# Side-chain replacements in a minibinder against a bacterial adenine methyltransferase

The target is a bacterial adenine methyltransferase: MSGMFGDARVHPKHKSVEWYTPAWIFAALGLTFDMDPCSPHDMESMVPAAIKYTVFDDGLKRHWAGRVWLNPPYGPDTGVWVKRMAEHRCGIALVFSRTDASWFQAAMRSADAVCFLAGRVEFIPGHENKHKKSRCGAGTALFSWGFDCVQGLRKLGDRGVFLEMPKGRA

The starting binder is: QKEEHEFMSKLREMNKKASPETKKEIRKLMREYAEKAQKMSDPEEKEKLRKKYLEKVEKALKKD

A model of the two together, with the target as the first chain:
């Protein structure tokens, strides 16, 4: 059945390049999550979260509840997502180690712990990226808020360098 | 927020016990809760909603 294709660009606010967090990270953390507000849409993600919002749901504007997994888009909106997680204070954010970025500095001041992963993470490409190399070009950090999420980062062991943050930071 | 945190944690623990098919129903119920809670500002309304959804999840597990 040949059909007329509509304009695929009718409302493309952000066409993200979909990259999927590899399952070993979730296995190593030993956690499940309640919500992933920034889940890729191209195929089912491996995130063990009950509620998954994609780009079509506008997850940044949704009500966040429980333990949140956040792998935000890399780009101008990264900071807005990270700030929302810091306000929520329960979950794990996986981000590139942009130590000089204001949002990264803010996450360091807000999170209860951080783990700087050793080596480079091999993200899984979505269908739009199937011909591209999956190896990340930058270092990766995991920030945690909340006791169970801190313990999850601690379980990463020698897969990274774990630092628990001092209490009372604003 | 503490009440919602405890509620979500309880549902997460209950979900661990469920069969794959019941896990799908629980995920659907959790999404319904989140969408309804998004429209509420009254803490007492939200607490009633949480009790309603806890009962729905418990019922789904009993059928499991």
């Amino acid at each position: 059945m040949s059909g007329m294709f509509g304009d695929a660009r009718v409302h493309p606010k952000h066409k993200s390049v979909e990259w999927y967090t590899p399952a070993w990270i979730f296995a190593a953390l030993g956690l499940t999550f309640d919500m992933d507000p920034c889940s890729p849409h191209d195929m089912e993600s491996m995130v063990p979260a009950a509620i998954k919002y994609t780009v079509f749901d506008d997850g940044l504007k949704r009500h966040w509840a429980g333990r949140v997994w956040l792998n935000p888009p890399y780009g101008p909106d990264t900071g807005v997502w990270v700030k929302r997680m810091a306000e929520h204070r329960c979950g794990i954010a996986l981000v590139f180690s942009r130590t000089d970025a204001s949002w990264f500095q803010a996450a360091m001041r807000s999170a209860d712990a951080v783990c700087f992963l050793a080596g480079r993470v091999e993200f899984i490409p979505g269908h739009e990226n199937k011909h591209k190399k999956s190896r990340c070009g930058a270092g990766t950090a995991l920030f945690s808020w909340g006791f169970d999420c801190v313990q999850g980062l601690r379980k990463l062991g020698d897969r990274g360098v774990f630092l628990e943050m001092p209490k009372g930071r604003a | 927020q503490k009440e919602e945190h405890e509620f979500m944690s309880k549902l997460r623990e209950m979900n661990k016990k469920a069969s794959p098919e019941t896990k799908k129903e629980i995920r659907k119920l959790m999404r319904e809760y989140a969408e309804k809670a998004q429209k509420m500002s009254d803490p007492e309304e939200k607490e009633k909603l949480r009790k309603k959804y806890l009962e729905k999840v418990e019922k789904a597990l009993k059928k499991d």

All structures and binding outcomes here are computed predictions, and none comes from an assay.

## Mutant 1: R31→L

Against the starting design, R31→L is predicted to leave a much poorer binder. R31, in the binder's second helix, makes a salt bridge with target D57, hydrogen-bonds to the backbone of K52 and rests against Y53. Leucine keeps only the Y53 contact. It has no charge or side-chain hydrogen-bond donor, which probably explains the loss.

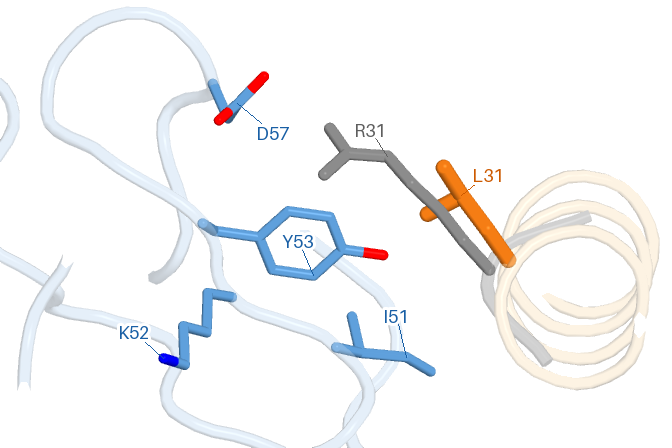
R31→L near target I51, K52, Y53 and D57, with the old side chain gray, the new one orange and the target's residues blue. Dashes in these pictures mark polar contacts in a single prediction; the description keeps to bonds found in a majority of the models.

## Mutant 2: E4→N

If E4→N is engineered into the binder, the target is expected to find it a far looser partner. E4, in the first helix, hydrogen-bonds to target H63 and lies against both H63 and A65. With asparagine, the model cannot place the binder reliably. The shorter, neutral side chain may be unable to hold the histidine.

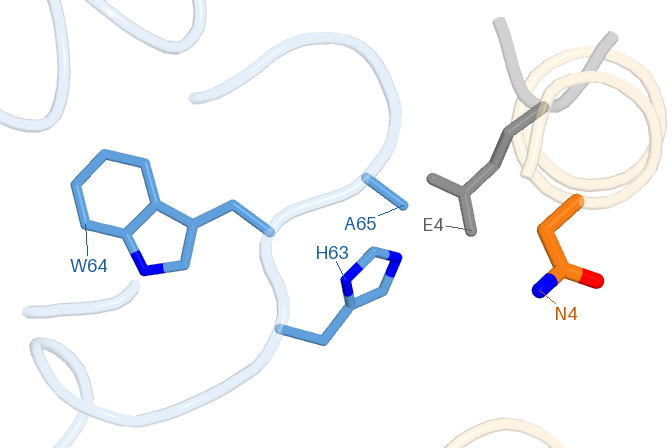
E4→N beside target H63, W64 and A65.

## Mutant 3: A37→D

By the model's reckoning, the A37→D mutant is a stronger binder, and it becomes the working design. Alanine and aspartate alike only graze target H63 from the second helix. Elsewhere, binder R27 gains a salt bridge with target E44, while binder E35 comes near the like-charged target D57. Binder R31 loses its contacts with target K52 and Y53, and binder Q38 no longer leans on H63. These mixed shifts do not clearly explain the gain.

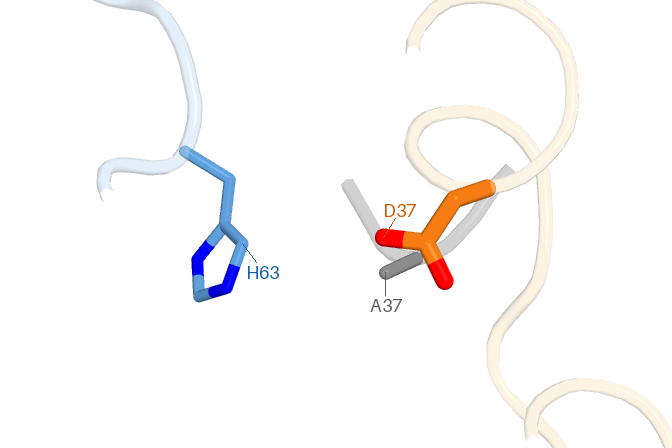
A37→D next to target H63.

## Mutant 4: K28→A

Carrying K28→A, the binder forms a predicted interaction that roughly matches that of the working design. Neither side chain at this second-helix position keeps steady contact with the target, so the lysine seems dispensable for binding. The working design is unchanged.

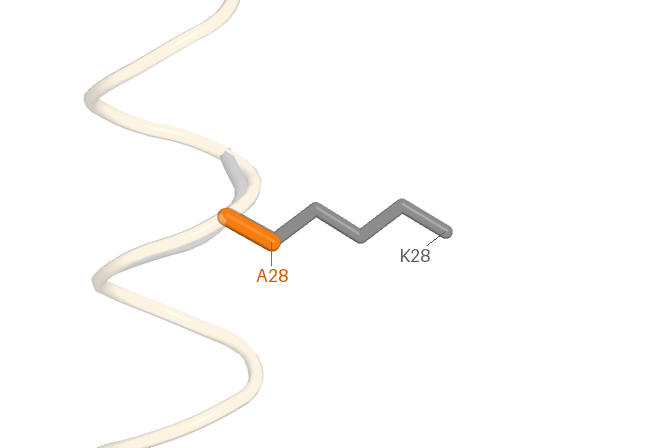
K28→A, with no target residue near enough to draw.

## Mutant 5: R27→K and E35→D

Together, R27→K and E35→D are predicted to give a better binder, and both enter the working design. At binder position 27, lysine keeps the salt bridge with target E44, gives up the contact with A50 and no longer sits near the positive K52. At position 35, the shorter aspartate keeps the salt bridge with target R62 and is clear of the negative D57. Binder R31 also regains target Y53.

The likely benefit is less repulsion with the same attractive pairs, though neither replacement can be credited alone.

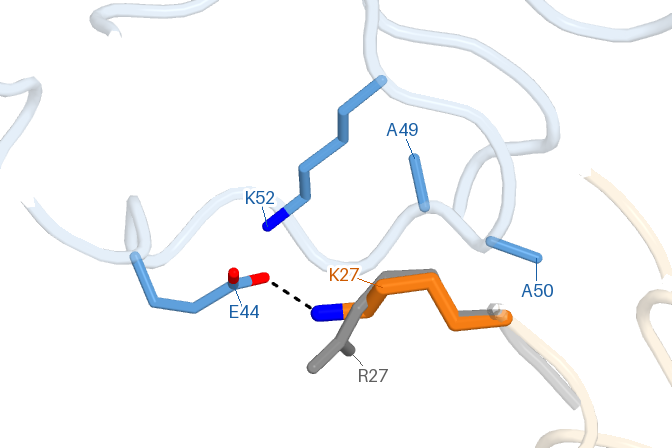
R27→K among target E44, A49, A50 and K52.

## Mutant 6: A34→V

With A34→V, the target is expected to find the binder a much looser partner. A34, in the second helix, nestles against target I51. Valine touches M35 as well, and other contacts shift: binder K27 trades its bridge to target E44 for contact with A50, and binder R12 leaves target T32 and F33. The branched side chain may be too bulky for the original fit.

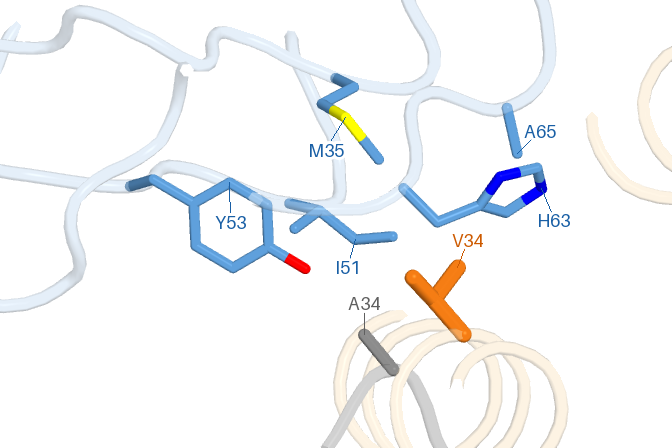
A34→V surrounded by target M35, I51, Y53, H63 and A65.

## Mutant 7: K27→E and Q38→Y

The model rates the mutant with K27→E and Q38→Y far weaker than the working design. Reversing the charge at binder position 27 removes the salt bridge with target E44, leaving a contact with A50. Tyrosine at position 38 still rests on target R62 but lacks the glutamine's hydrogen bond to the H63 backbone. Either lost polar link could be responsible.

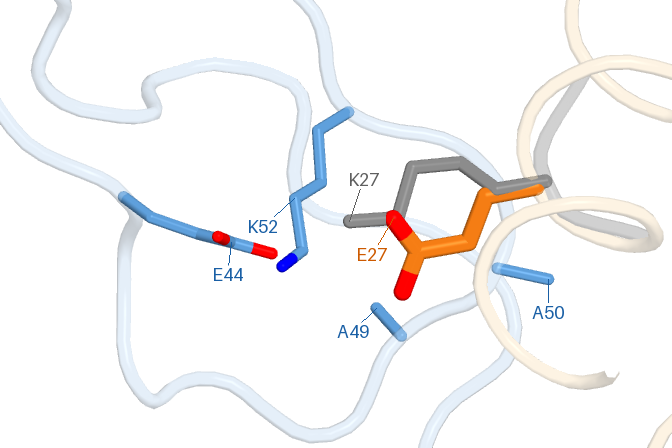
K27→E near target E44, A49, A50 and K52.

## Mutant 8: R31→L and A34→V

Carrying R31→L and A34→V, the binder forms a much weaker predicted interaction. L31 meets target I51 in place of Y53 and D57, while binder V34 moves from I51 to M35 and H63. The salt bridges from binder K27 and D35 also disappear. The two hydrophobic replacements seem to reseat the second helix at the expense of its charge pairs.

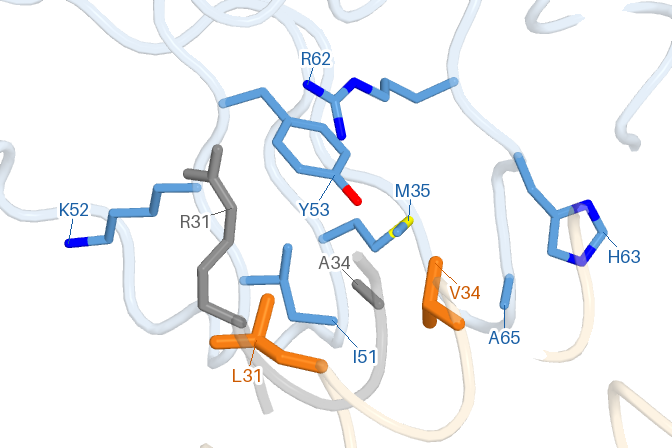
A34→V and R31→L with target M35, I51, K52, Y53, R62, H63 and A65.

## Mutant 9: R31→L

Made alone in the working design, R31→L is predicted to leave a far poorer binder, with no dependable docking position. The arginine sits near the like-charged target R62, but its bridge to D57 and contact with Y53 apparently outweigh that repulsion.

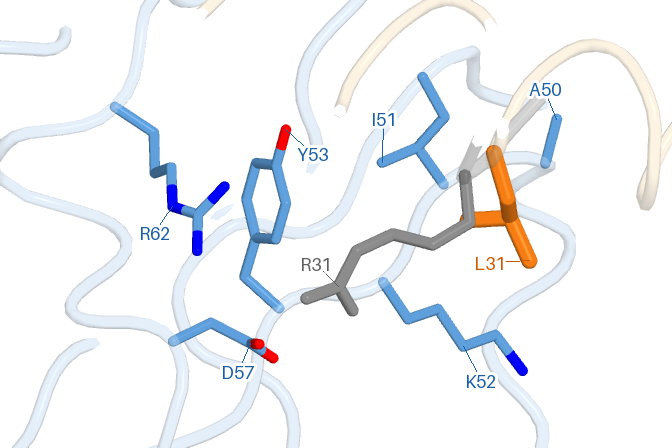
R31→L beside target A50, I51, K52, Y53, D57 and R62.

## Mutant 10: H5→N

With H5→N, the target should find the binder an essentially unchanged partner, according to the model. Position 5 adjoins binder E4 in the first helix, yet neither histidine nor asparagine engages the target steadily. The working design keeps H5.

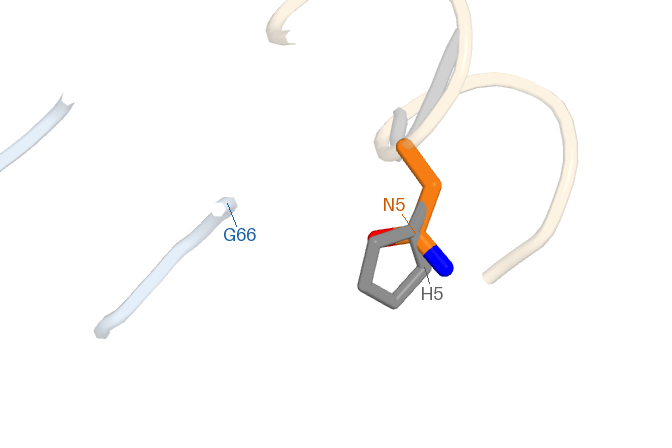
H5→N near target G66.

## Mutant 11: H5→N and R31→L

By the model's reckoning, combining H5→N with R31→L gives a much weaker binder, whose placement is uncertain. H5→N alone is neutral and R31→L alone is damaging, so the likely cause is the loss of the arginine that pairs with target D57.

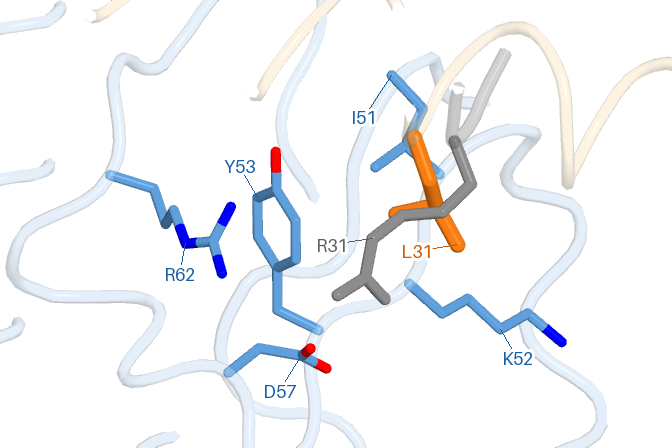
R31→L with target I51, K52, Y53, D57 and R62.

## Mutant 12: A18→S

Carrying A18→S, the binder has about the same predicted affinity as the working design. Position 18 lies in a binder loop and makes no lasting target contact with either residue. Binder K27 picks up target A50, and binder R31 hydrogen-bonds to the target's K52 backbone, without evident benefit. The serine is not carried forward.

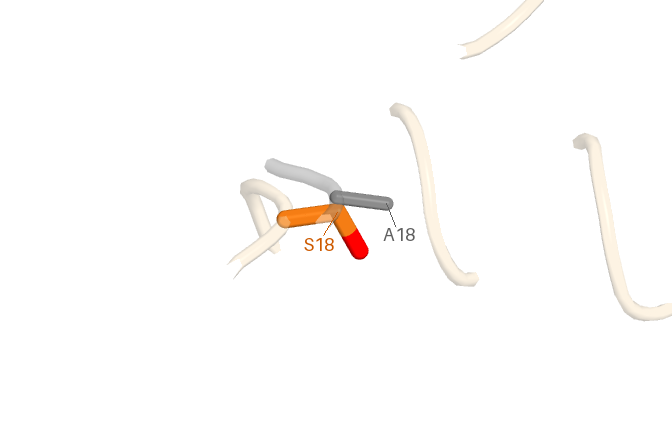
A18→S, with no target residue within drawing range.

## Mutant 13: R12→W and D35→T

R12→W with D35→T is predicted to leave a much poorer binder that settles into no trustworthy arrangement. R12, in the first helix, lies along target T32, F33, D34 and R67 and makes a salt bridge with D34. Binder D35 pairs with target R62. Both new residues are uncharged, so each helix gives up a salt bridge, and their shares of the loss cannot be separated.

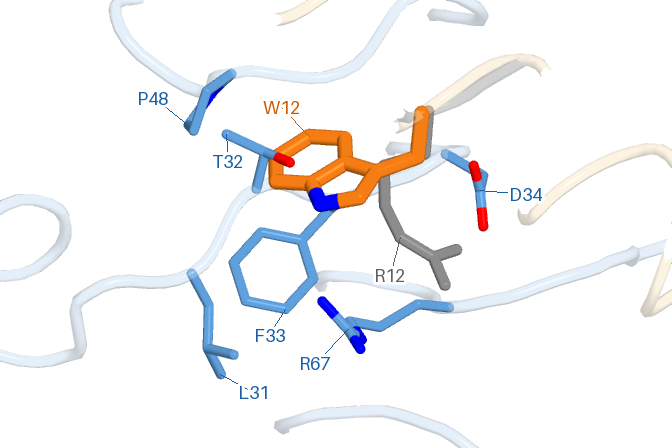
R12→W, laid onto the earlier design's pose, with target L31, T32, F33, D34, P48 and R67.

## Mutant 14: E44→K

If the binder's own E44 is replaced with lysine, the target is expected to find it much the same partner. This third-helix position has no steady target contact with either charge, which may be why the reversal is tolerated. The working design retains glutamate.

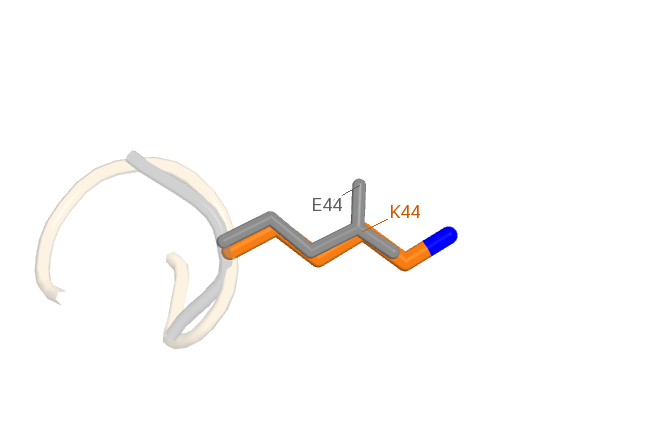
Binder E44→K, with no target residue close enough to show.

## Mutant 15: T22→V and L61→A

The model finds the mutant with T22→V and L61→A about as good a binder as the working design. The positions lie in the binder's second and third helices, and neither holds a target contact before or after. Neither replacement is kept.

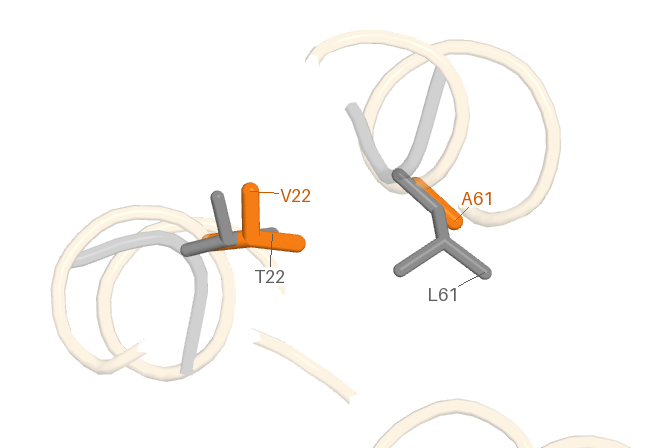
T22→V and L61→A, with no target residue near enough to appear.

## Mutant 16: R12→K and A34→E

Carrying R12→K and A34→E, the binder forms a far weaker predicted interaction, and its position on the target is unresolved. Lysine keeps the positive charge but lacks the broad guanidinium group that arginine brings to target D34 and its neighbors. Glutamate puts bulk and charge where alanine meets the hydrophobic target I51. Either could do the harm, so lysine's suitability remains open.

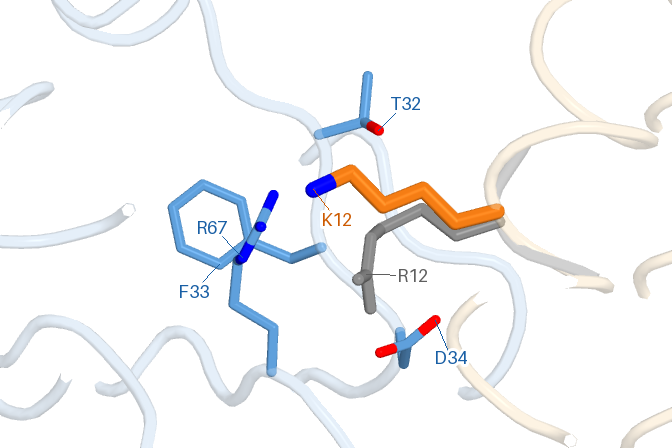
R12→K, laid onto the earlier design's pose, near target T32, F33, D34 and R67.

## Mutant 17: R31→P and D35→R

Against the working design, R31→P with D35→R is predicted to give a much poorer binder, which the model cannot dock convincingly. Proline cannot pair with target D57 and tends to disrupt a helix. Arginine at binder position 35 would face target R62 with the same charge. Any of these effects could contribute.

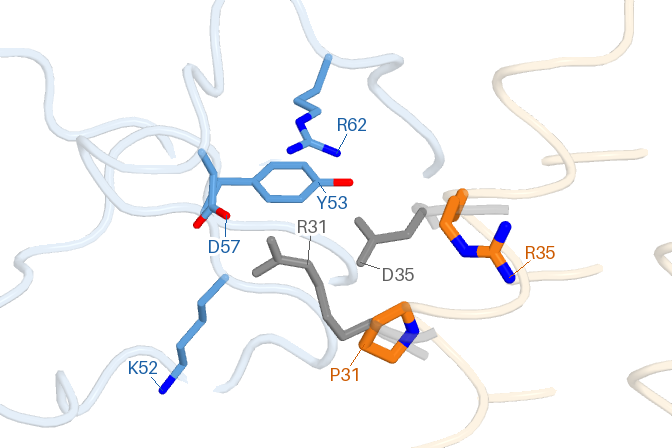
R31→P and D35→R near target K52, Y53, D57 and R62.

## Mutant 18: E4→K and K27→R

With E4→K and K27→R, the target is expected to find the binder a far looser partner. K4 keeps the contact with target A65 but loses H63 and its hydrogen bond. R27 touches target A50 without bridging to E44. Arginine makes that bridge in an earlier working design, so suspicion falls more on position 4, although this pair does not isolate it.

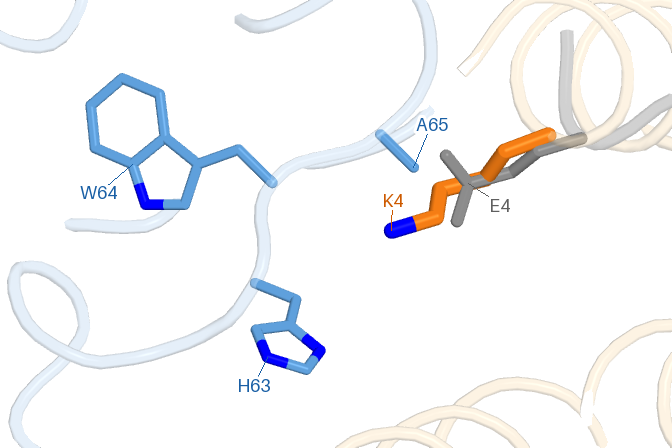
E4→K beside target H63, W64 and A65.

## Mutant 19: R12→A

By the model's reckoning, the R12→A mutant is a much weaker binder, with no reliable placement. Alanine can neither pair with target D34 nor span T32, F33 and R67. This single replacement suggests that R12 anchors the first helix despite the like charge of target R67 nearby.

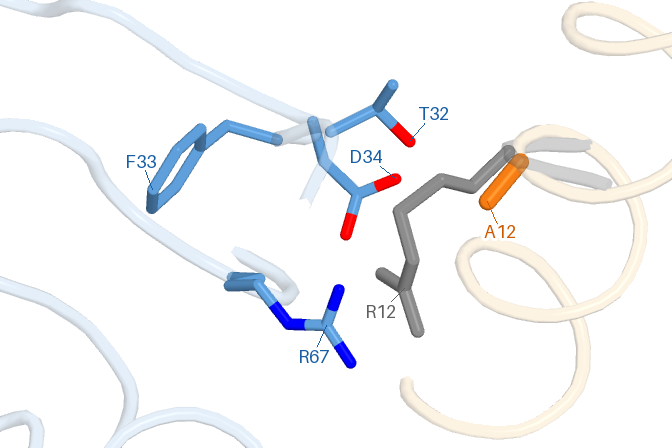
R12→A, laid onto the earlier design's pose, with target T32, F33, D34 and R67.

## The final design

The best design carries A37→D, R27→K and E35→D. It is predicted to bind far better than the starting design, and its interface is modelled with confidence.

Its sequence is: QKEEHEFMSKLREMNKKASPETKKEIKKLMREYADKDQKMSDPEEKEKLRKKYLEKVEKALKKD

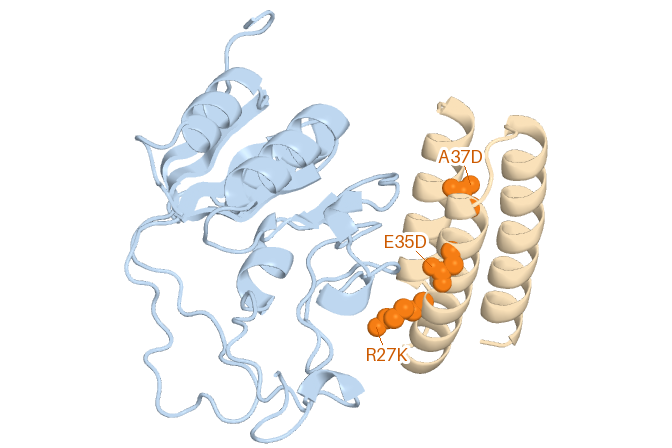
The final complex, with the target pale blue, the binder pale orange and the side chains that differ from the start as orange spheres.

## What this target wants

The predictions favor two helices presenting well-placed charges to a site made mostly of target loops. In the first helix, they favor glutamate at position 4 for target H63 and arginine at 12 for target D34. In the second, they favor arginine at 31 for target D57 and Y53, and a small alanine at 34 against target I51.

Lysine at 27 and aspartate at 35 are favored as a pair, meeting target E44 and R62 while staying clear of like charges. Aspartate at 37 also helps in the model, for unclear reasons. Binder M8, K16, M30 and Q38 complete the interface, though none is tested alone.

The predictions argue against shortening and neutralizing the side chains at 4 or 12, substituting leucine at 31, or adding bulk at 34. Charge reversals at the interface fare badly too, although they appear only alongside other replacements. The changes tried at binder positions without steady target contact make little predicted difference.